# Edits to an antibody Fv directed at ferredoxin:thioredoxin reductase

The target was ferredoxin:thioredoxin reductase from Spirochaetaceae.

Target sequence: MKQRTVEETQHFIDKAARHYGWVPVGDAQFRQRIAQGLTDNVNRYGYYLCPCRDGEGLRQEDRDIICPCTYAAPDIADYGQCFCGLFLSPEKSREGGDVSQIPERRPLER

Starting Fv, numbered sequentially along each chain: VH: EVQLQQSGAELVKAGASVKLSCPASGLKSDSLGIHWVKQRPEQGLEWIGRIVIEKGITKFDPKFQGKATITADTSSNTAYLQLSSLTSEDTAVYYCARRTSSALIYWGQGTTLTVSS VL: DIQMTQSSSSFSVSLGDRVTITCKATEDIFFGHAWYQQKPGSAPRLLISGNGALSTGVPSRFSGSGSGKDYTLSITSLQTEDVATYYCQQRDFGMYTFGGGTKLEIK

Predicted complex (target, then binder):
Amino acid sequence: MKQRTVEETQHFIDKAARHYGWVPVGDAQFRQRIAQGLTDNVNRYGYYLCPCRDGEGLRQEDRDIICPCTYAAPDIADYGQCFCGLFLSPEKSREGGDVSQIPERRPLER
Amino acid sequence: EVQLQQSGAELVKAGASVKLSCPASGLKSDSLGIHWVKQRPEQGLEWIGRIVIEKGITKFDPKFQGKATITADTSSNTAYLQLSSLTSEDTAVYYCARRTSSALIYWGQGTTLTVSS
Amino acid sequence: DIQMTQSSSSFSVSLGDRVTITCKATEDIFFGHAWYQQKPGSAPRLLISGNGALSTGVPSRFSGSGSGKDYTLSITSLQTEDVATYYCQQRDFGMYTFGGGTKLEIK
Repeated sequence: MKQRTVEETQHFIDKAARHYGWVPVGDAQFRQRIAQGLTDNVNRYGYYLCPCRDGEGLRQEDRDIICPCTYAAPDIADYGQCFCGLFLSPEKSREGGDVSQIPERRPLER
Repeated sequence: EVQLQQSGAELVKAGASVKLSCPASGLKSDSLGIHWVKQRPEQGLEWIGRIVIEKGITKFDPKFQGKATITADTSSNTAYLQLSSLTSEDTAVYYCARRTSSALIYWGQGTTLTVSS
Repeated sequence: DIQMTQSSSSFSVSLGDRVTITCKATEDIFFGHAWYQQKPGSAPRLLISGNGALSTGVPSRFSGSGSGKDYTLSITSLQTEDVATYYCQQRDFGMYTFGGGTKLEIK
């Protein structure tokens, strides 16, 4: 299979944000860290596994944390950002776009 | 319920290798994600590494690269830690642990390794 | 690599005390921190994970807080069974790092 580049992942991030009406985080260094983690994971596992959580390495078990994760929309609605801080609401982006830790919405025991 | 039943204590001569086992039961899936943690006598916890069982993908703390090898057997749901070129610094209790979404919640009872000269 | 430092290796405590254990990271932690309790002869026990969620069966007198580089574990009204060693831990980007531990000792 062809190896994905971090540049291709950056395009994926932009396309996903556009599709959902979100804005990617503005801090370029932070965005690059997340994008590299996603790139490593897609090349390792075959899907954009969340780099901010450990997955099982099986698509079926990891479905809820394939980027954008199933928790992103409610987290953005509640906090203006997703758990990883990669995607922001337009409002949070206009307010400066600083990311912070937010509560983990994924159940502790699955 | 998840249970991690580690192999029994080992007494091994310096310079040799040892392979510790961590059979798991009660898992919710066929995947076996296992972490290994070292604790020397009267000292703190050190993360060695982990394995994502189905793909055989490992990750290690840099200070254990070359020392530790982590493998797994999905048919028996068993993870293994192999330590090579043993020295007195390797005398420790070795725990296996399985995480949930955010933390190491299921721990084995530990295997005591004693390295003799 | 993010290193975790617990500046106090031990505290002398009395029953009923409010105890605060601190942990400092060398870099901001964004995605995962946890606290573990360990008694002699036993495996560590998870107390707190995520952004302060208590593990099953952990008494409510335990709480965790913090952000960025600075994290705390608090025990209100210390009880006999709380005398143990406590470890903080981070797991950003799949790398797990423990603090050096803080042992509680009865005065």

All structures and binding outcomes described here were computed rather than measured.

## Heavy S31N

Heavy S31N, in CDR-H1, left predicted binding essentially unchanged, and the starting design remained the reference. Heavy Ser31 had hydrogen-bonded to the side chain and backbone of target Glu56 and rested against target Leu58. Asparagine held no lasting contact, which suggested that these interactions were dispensable.

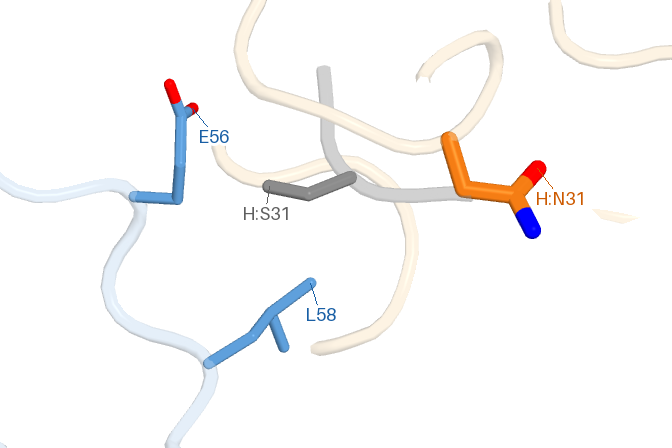
Heavy S31N near target Glu56 and Leu58, with the old side chain gray, the new one orange and target residues blue. These views use one predicted model apiece and draw its polar contacts as dashes; the discussion ignores those that don't recur across predictions.

## Heavy S29I and light Y96F

Heavy S29I (CDR-H1) with light Y96F (CDR-L3) was predicted to impair binding. Heavy Ser29 had only grazed target Glu61, whereas light Tyr96 had lain against target Asp54 and hydrogen-bonded to it. Removing the tyrosine hydroxyl was a plausible cause, but the edits were not separated, and the mutant could not be placed reliably on the target.

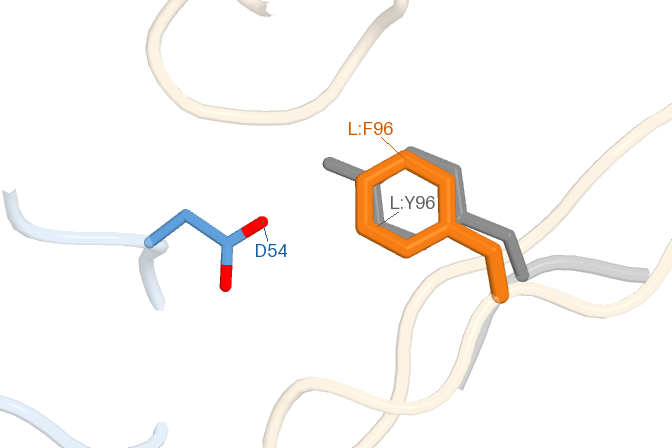
Light Y96F beside target Asp54.

## Light F31W

Light F31W, in CDR-L1, was predicted to boost binding greatly, and this mutant became the reference. Light Phe31 had nestled against target Ile34, Cys52, Phe83 and Cys84. Tryptophan kept those contacts, reached target Phe30 and hydrogen-bonded to the backbone of target Phe83 and Cys84. Its larger ring probably filled this hydrophobic patch better while supplying an NH donor that phenylalanine lacks. Light Asp92 also gained a salt bridge to target Arg33.

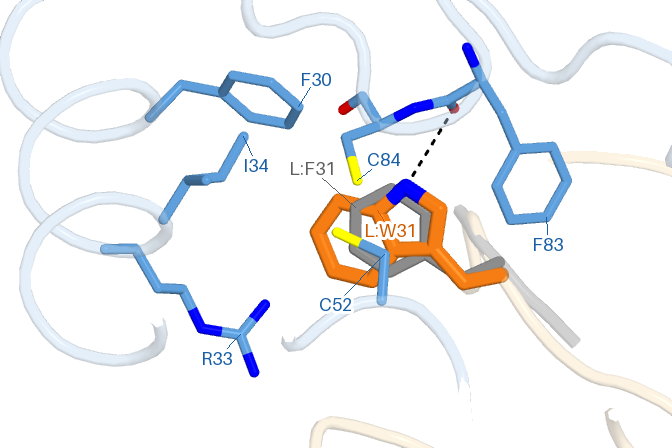
Light F31W among target Phe30, Ile34, Cys52, Phe83 and Cys84.

## Heavy S29K

Heavy S29K performed much like the reference in silico and was not retained. Serine had merely brushed target Glu61, and lysine, despite its complementary charge, found no stable partner. Heavy Ser31 lost its bond to the backbone of target Glu56 at no evident cost.

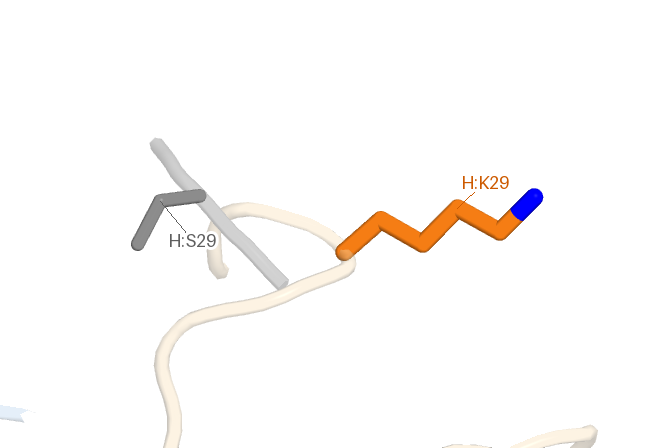
Heavy S29K, with the old binder laid onto the new pose and no target residue near enough to draw.

## Heavy G33P and I57L

The mutant combining heavy G33P (CDR-H1) and I57L (CDR-H2) underperformed in silico. Proline pressed against target Glu56, which glycine had scarcely reached, and that glutamate lost its salt bridge to heavy Arg98 and its backbone bond to heavy Ser31. Leucine kept isoleucine's contact with target Tyr45 but not with target Arg44. Either crowding at the glutamate or poorer CDR-H2 packing could have been responsible.

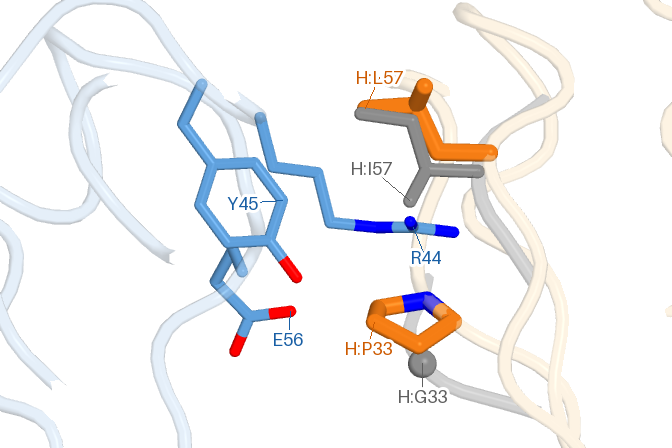
Heavy I57L and G33P with target Arg44, Tyr45 and Glu56.

## Light W31Y

Light W31Y was predicted to diminish binding. Tyrosine still touched target Cys52, Phe83 and Cys84 and bonded to the Cys84 backbone, but it gave up contact with target Phe30 and Ile34 and the bond to Phe83. An aromatic donor alone thus seemed insufficient, and the breadth of the indole probably mattered.

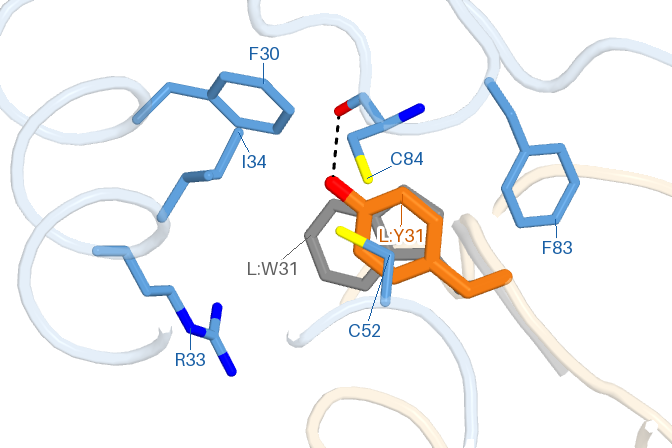
Light W31Y among target Phe30, Ile34, Cys52, Phe83 and Cys84.

## Light D92W

With light D92W in CDR-L3, the Fv was less likely to bind, by the model. Aspartate had formed a salt bridge with target Arg33, which tryptophan only skimmed. The bridge between heavy Arg98 and target Glu56 also disappeared. Bulk was apparently a poor substitute for complementary charge here.

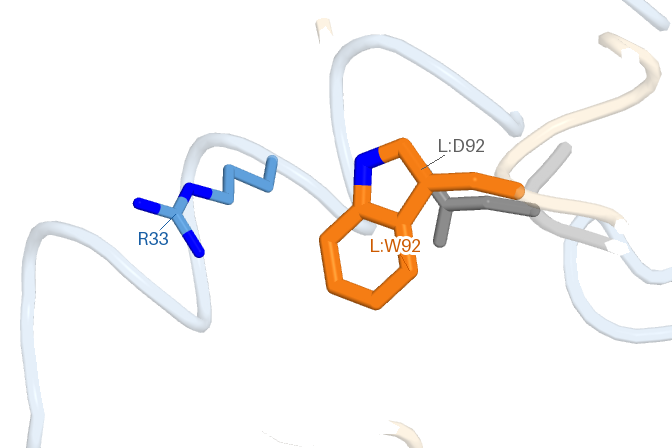
Light D92W beside target Arg33.

## Heavy R99H

Heavy R99H, in CDR-H3, was predicted to stabilize the complex greatly and joined light F31W in the reference. Arginine had formed salt bridges with target Asp54 and Glu56. Histidine gave these up but still lay against Asp54 and bonded to the backbone of target Gly55. Meanwhile heavy Lys55, Thr100 and Ser101 gained hydrogen bonds to the target backbone at Gly57, Leu108 and Asp54, respectively. The compact ring may have let the surrounding loops settle more favorably.

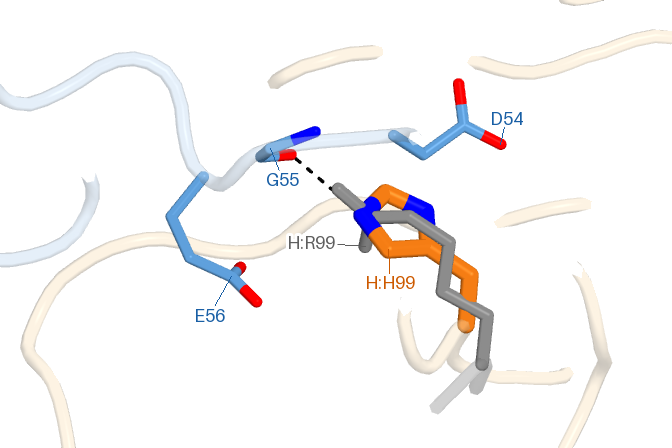
Heavy R99H with target Asp54, Gly55 and Glu56.

## Heavy T100I and S102N

Together, the CDR-H3 edits heavy T100I and S102N made little difference to predicted binding, and the reference stood. Isoleucine kept threonine's packing against target Leu108 and reached target Arg110, but lost the hydrogen bond to the Leu108 backbone. Asparagine bonded to the backbone of target Cys52, where serine had lacked a regular partner. Gain and loss may have cancelled, or both may have been minor.

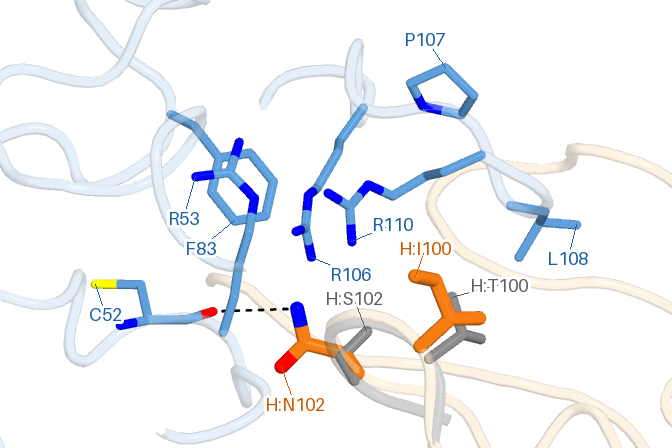
Heavy T100I and S102N with target residues including Cys52, Leu108 and Arg110.

## Heavy V52N

Heavy V52N, in CDR-H2, was predicted to destabilize the complex. Valine had lightly touched target Tyr45, Glu56 and Gly57. Asparagine added a hydrogen bond to the Glu56 backbone, but bonds from heavy Thr100 to target Leu108 and from light Thr56 to target Glu109 were lost. The new bond perhaps failed to repay the cost of stripping water from an amide.

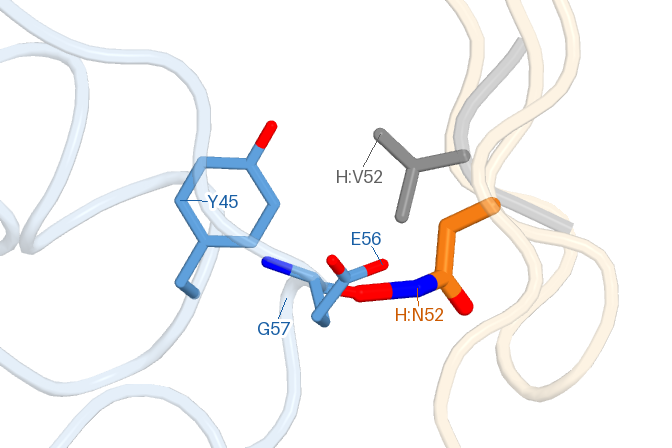
Heavy V52N near target Tyr45, Glu56 and Gly57.

## Heavy S29N and H99L

The mutant carrying heavy S29N and H99L was far less likely to bind, by the model. Asparagine touched target Glu61 as serine had. Leucine stayed against target Asp54 but lacked histidine's bond to the backbone of target Gly55, and heavy Ser101 exchanged target Arg53 and Asp54 for Pro107 and Leu108. These changes made the loss of histidine the likelier cause, although H99L was not tested alone.

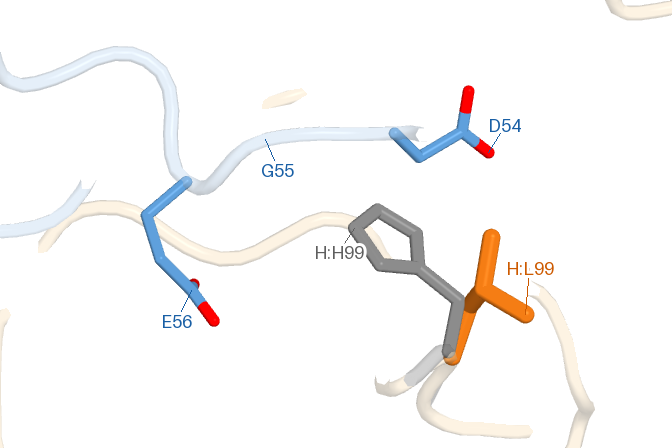
Heavy H99L with target Asp54, Gly55 and Glu56.

## Light R91F

Predicted binding was about the same after light R91F, in CDR-L3, and the edit was not kept. Arginine had bonded to the backbone of target Pro51 and Arg53 and formed a salt bridge with target Asp54. Phenylalanine offered only packing, against target Cys52, Arg53 and Asp54. Burial of its ring may have compensated for the missing polar interactions.

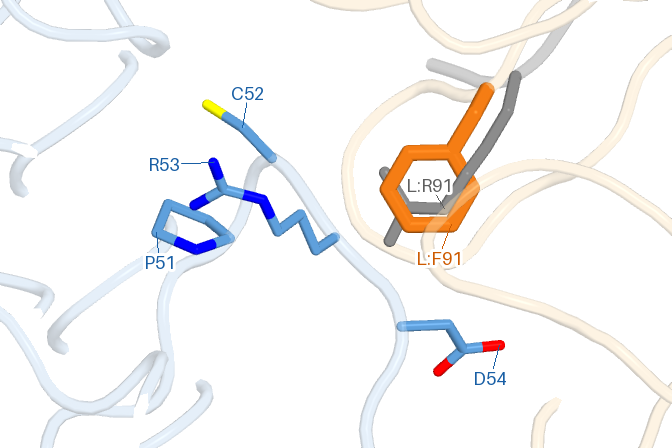
Light R91F along target Pro51, Cys52, Arg53 and Asp54.

## Heavy S29K alongside heavy His99

Repeated on the reference that now carried heavy R99H, heavy S29K was again neutral in silico. Lysine touched target Glu61, as serine had, without forming a salt bridge, and brought its positive charge near target Arg110. It was not carried forward.

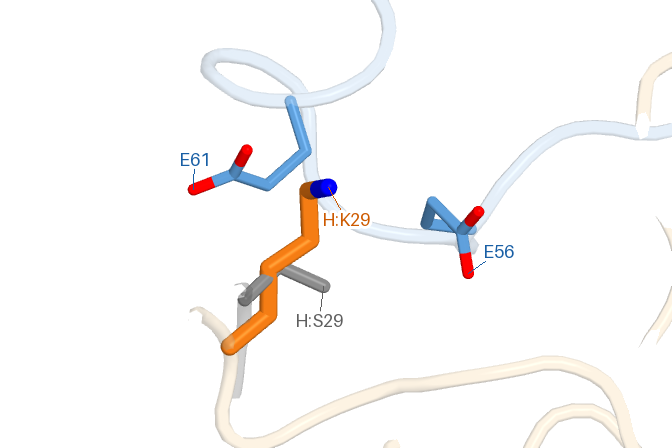
Heavy S29K with target Glu56 and Glu61.

## Heavy K55N

Heavy K55N, in CDR-H2, was predicted to impair binding. Both lysine and asparagine bonded to the backbone of target Gly57, so the direct contacts did not explain the result. Heavy Lys59 did come close to target Arg44, a possible source of repulsion.

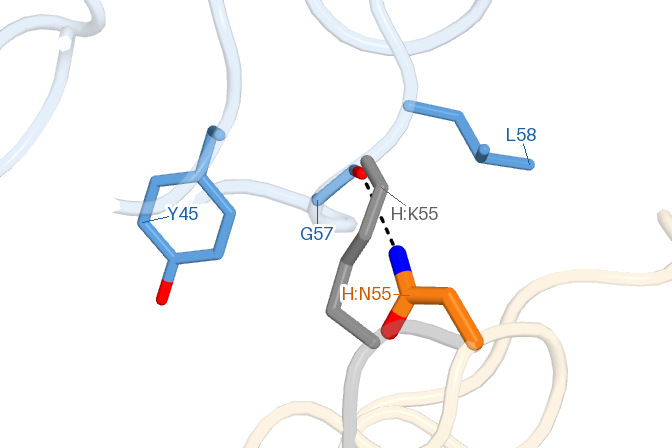
Heavy K55N near target Tyr45, Gly57 and Leu58.

## Heavy S102N and light N51T

Heavy S102N with light N51T (CDR-L2) outperformed the reference in silico, and both edits were carried forward. Heavy Asn102 again supplied the bond to the backbone of target Cys52 that serine lacked. Light Thr51 hydrogen-bonded to target Gln101, which asparagine had only brushed in the reference. Both bonds may have helped, but neither edit was tested alone, and S102N had brought no gain when paired with heavy T100I.

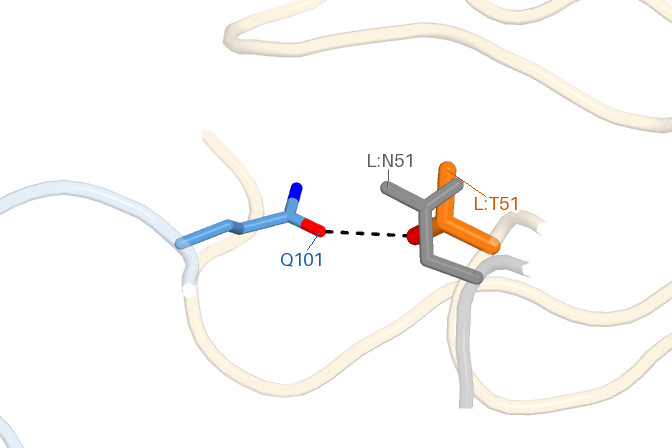
Light N51T beside target Gln101.

## Heavy G33R and light R91Q

Heavy G33R with light R91Q was predicted to destabilize the complex severely. The backbone of heavy Gly33 had bonded to target Glu56. The replacing arginine formed salt bridges with target Asp54 and Glu56 but approached target Arg106, while light Gln91 kept none of light Arg91's contacts. The Fv shifted, and CDR-H2 lost interactions with target Tyr45, Gly57 and Leu58. Added bulk on the heavy chain, lost contact on the light chain, or both probably outweighed the new bridges.

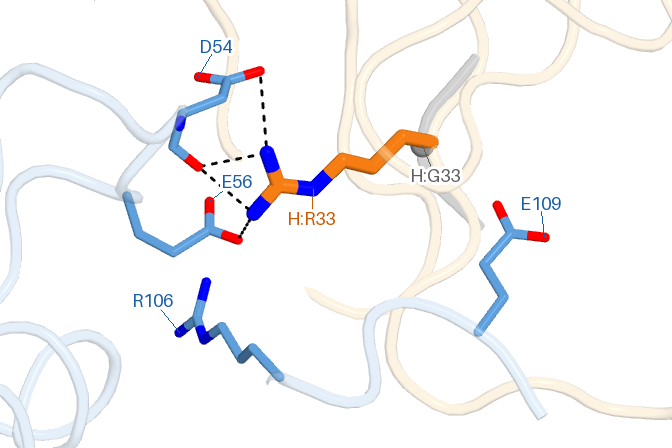
Heavy G33R with target Asp54, Glu56, Arg106 and Glu109, the old binder laid onto the new pose.

## Heavy V52I

Heavy V52I had no appreciable effect on predicted binding and was not adopted. Isoleucine rested against target Glu56 just as valine had. Taken with V52N, this suggested that the position tolerated a little more hydrocarbon better than a polar amide.

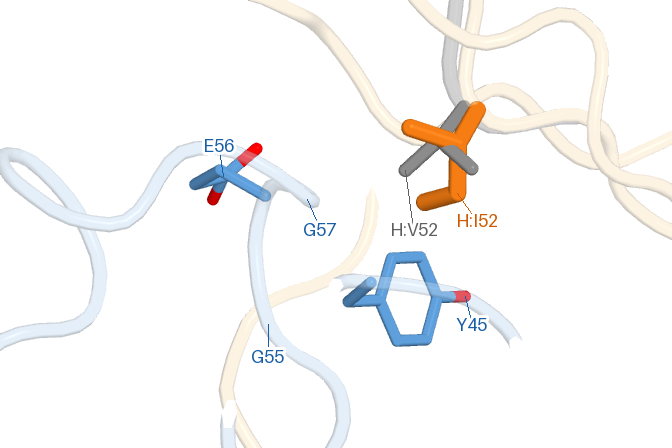
Heavy V52I near target Tyr45, Gly55, Glu56 and Gly57.

## Light F31W and N51T with heavy R99H and S102N

The best design overall carried these four edits. It far outperformed the starting Fv in silico, and its interface was modelled with confidence.

Final sequence: VH: EVQLQQSGAELVKAGASVKLSCPASGLKSDSLGIHWVKQRPEQGLEWIGRIVIEKGITKFDPKFQGKATITADTSSNTAYLQLSSLTSEDTAVYYCARHTSNALIYWGQGTTLTVSS VL: DIQMTQSSSSFSVSLGDRVTITCKATEDIFWGHAWYQQKPGSAPRLLISGTGALSTGVPSRFSGSGSGKDYTLSITSLQTEDVATYYCQQRDFGMYTFGGGTKLEIK

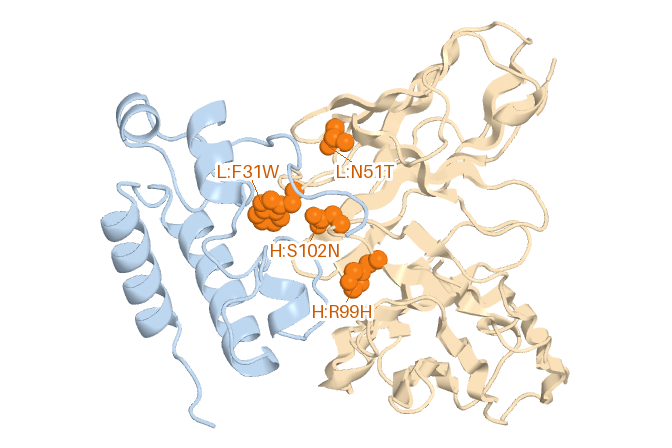
The whole final complex, with the target pale blue, the binder pale orange and side chains that differ from the start as orange spheres.

The predictions favored a binder that covered the hydrophobic patch of target Phe30, Ile34, Cys52, Phe83 and Cys84 with a broad aromatic side chain able to donate a hydrogen bond. Tryptophan at light 31 served better than phenylalanine or tyrosine. Light Phe30 and Phe93 packed alongside, and the acidic light Asp92 complemented target Arg33.

Along the target loop from Pro51 to Leu58, the predictions favored close fit and backbone hydrogen bonds over additional salt bridges. This meant compact, polar histidine at heavy 99, valine or isoleucine at heavy 52, and lysine at heavy 55. Light Tyr96 and heavy Arg98 met target Asp54 and Glu56, respectively, and light 91 accepted arginine or phenylalanine. The small polar residues heavy Asn102 and light Thr51 were favored as a pair, whereas single edits at heavy 29 and 31 changed little.

The predictions argued against asparagine at heavy 52 or 55 and tryptophan at light 92. With less certainty, because the evidence came from paired edits, they also argued against replacing heavy Gly33, placing leucine at heavy 99 or glutamine at light 91, and removing the hydroxyl of light Tyr96.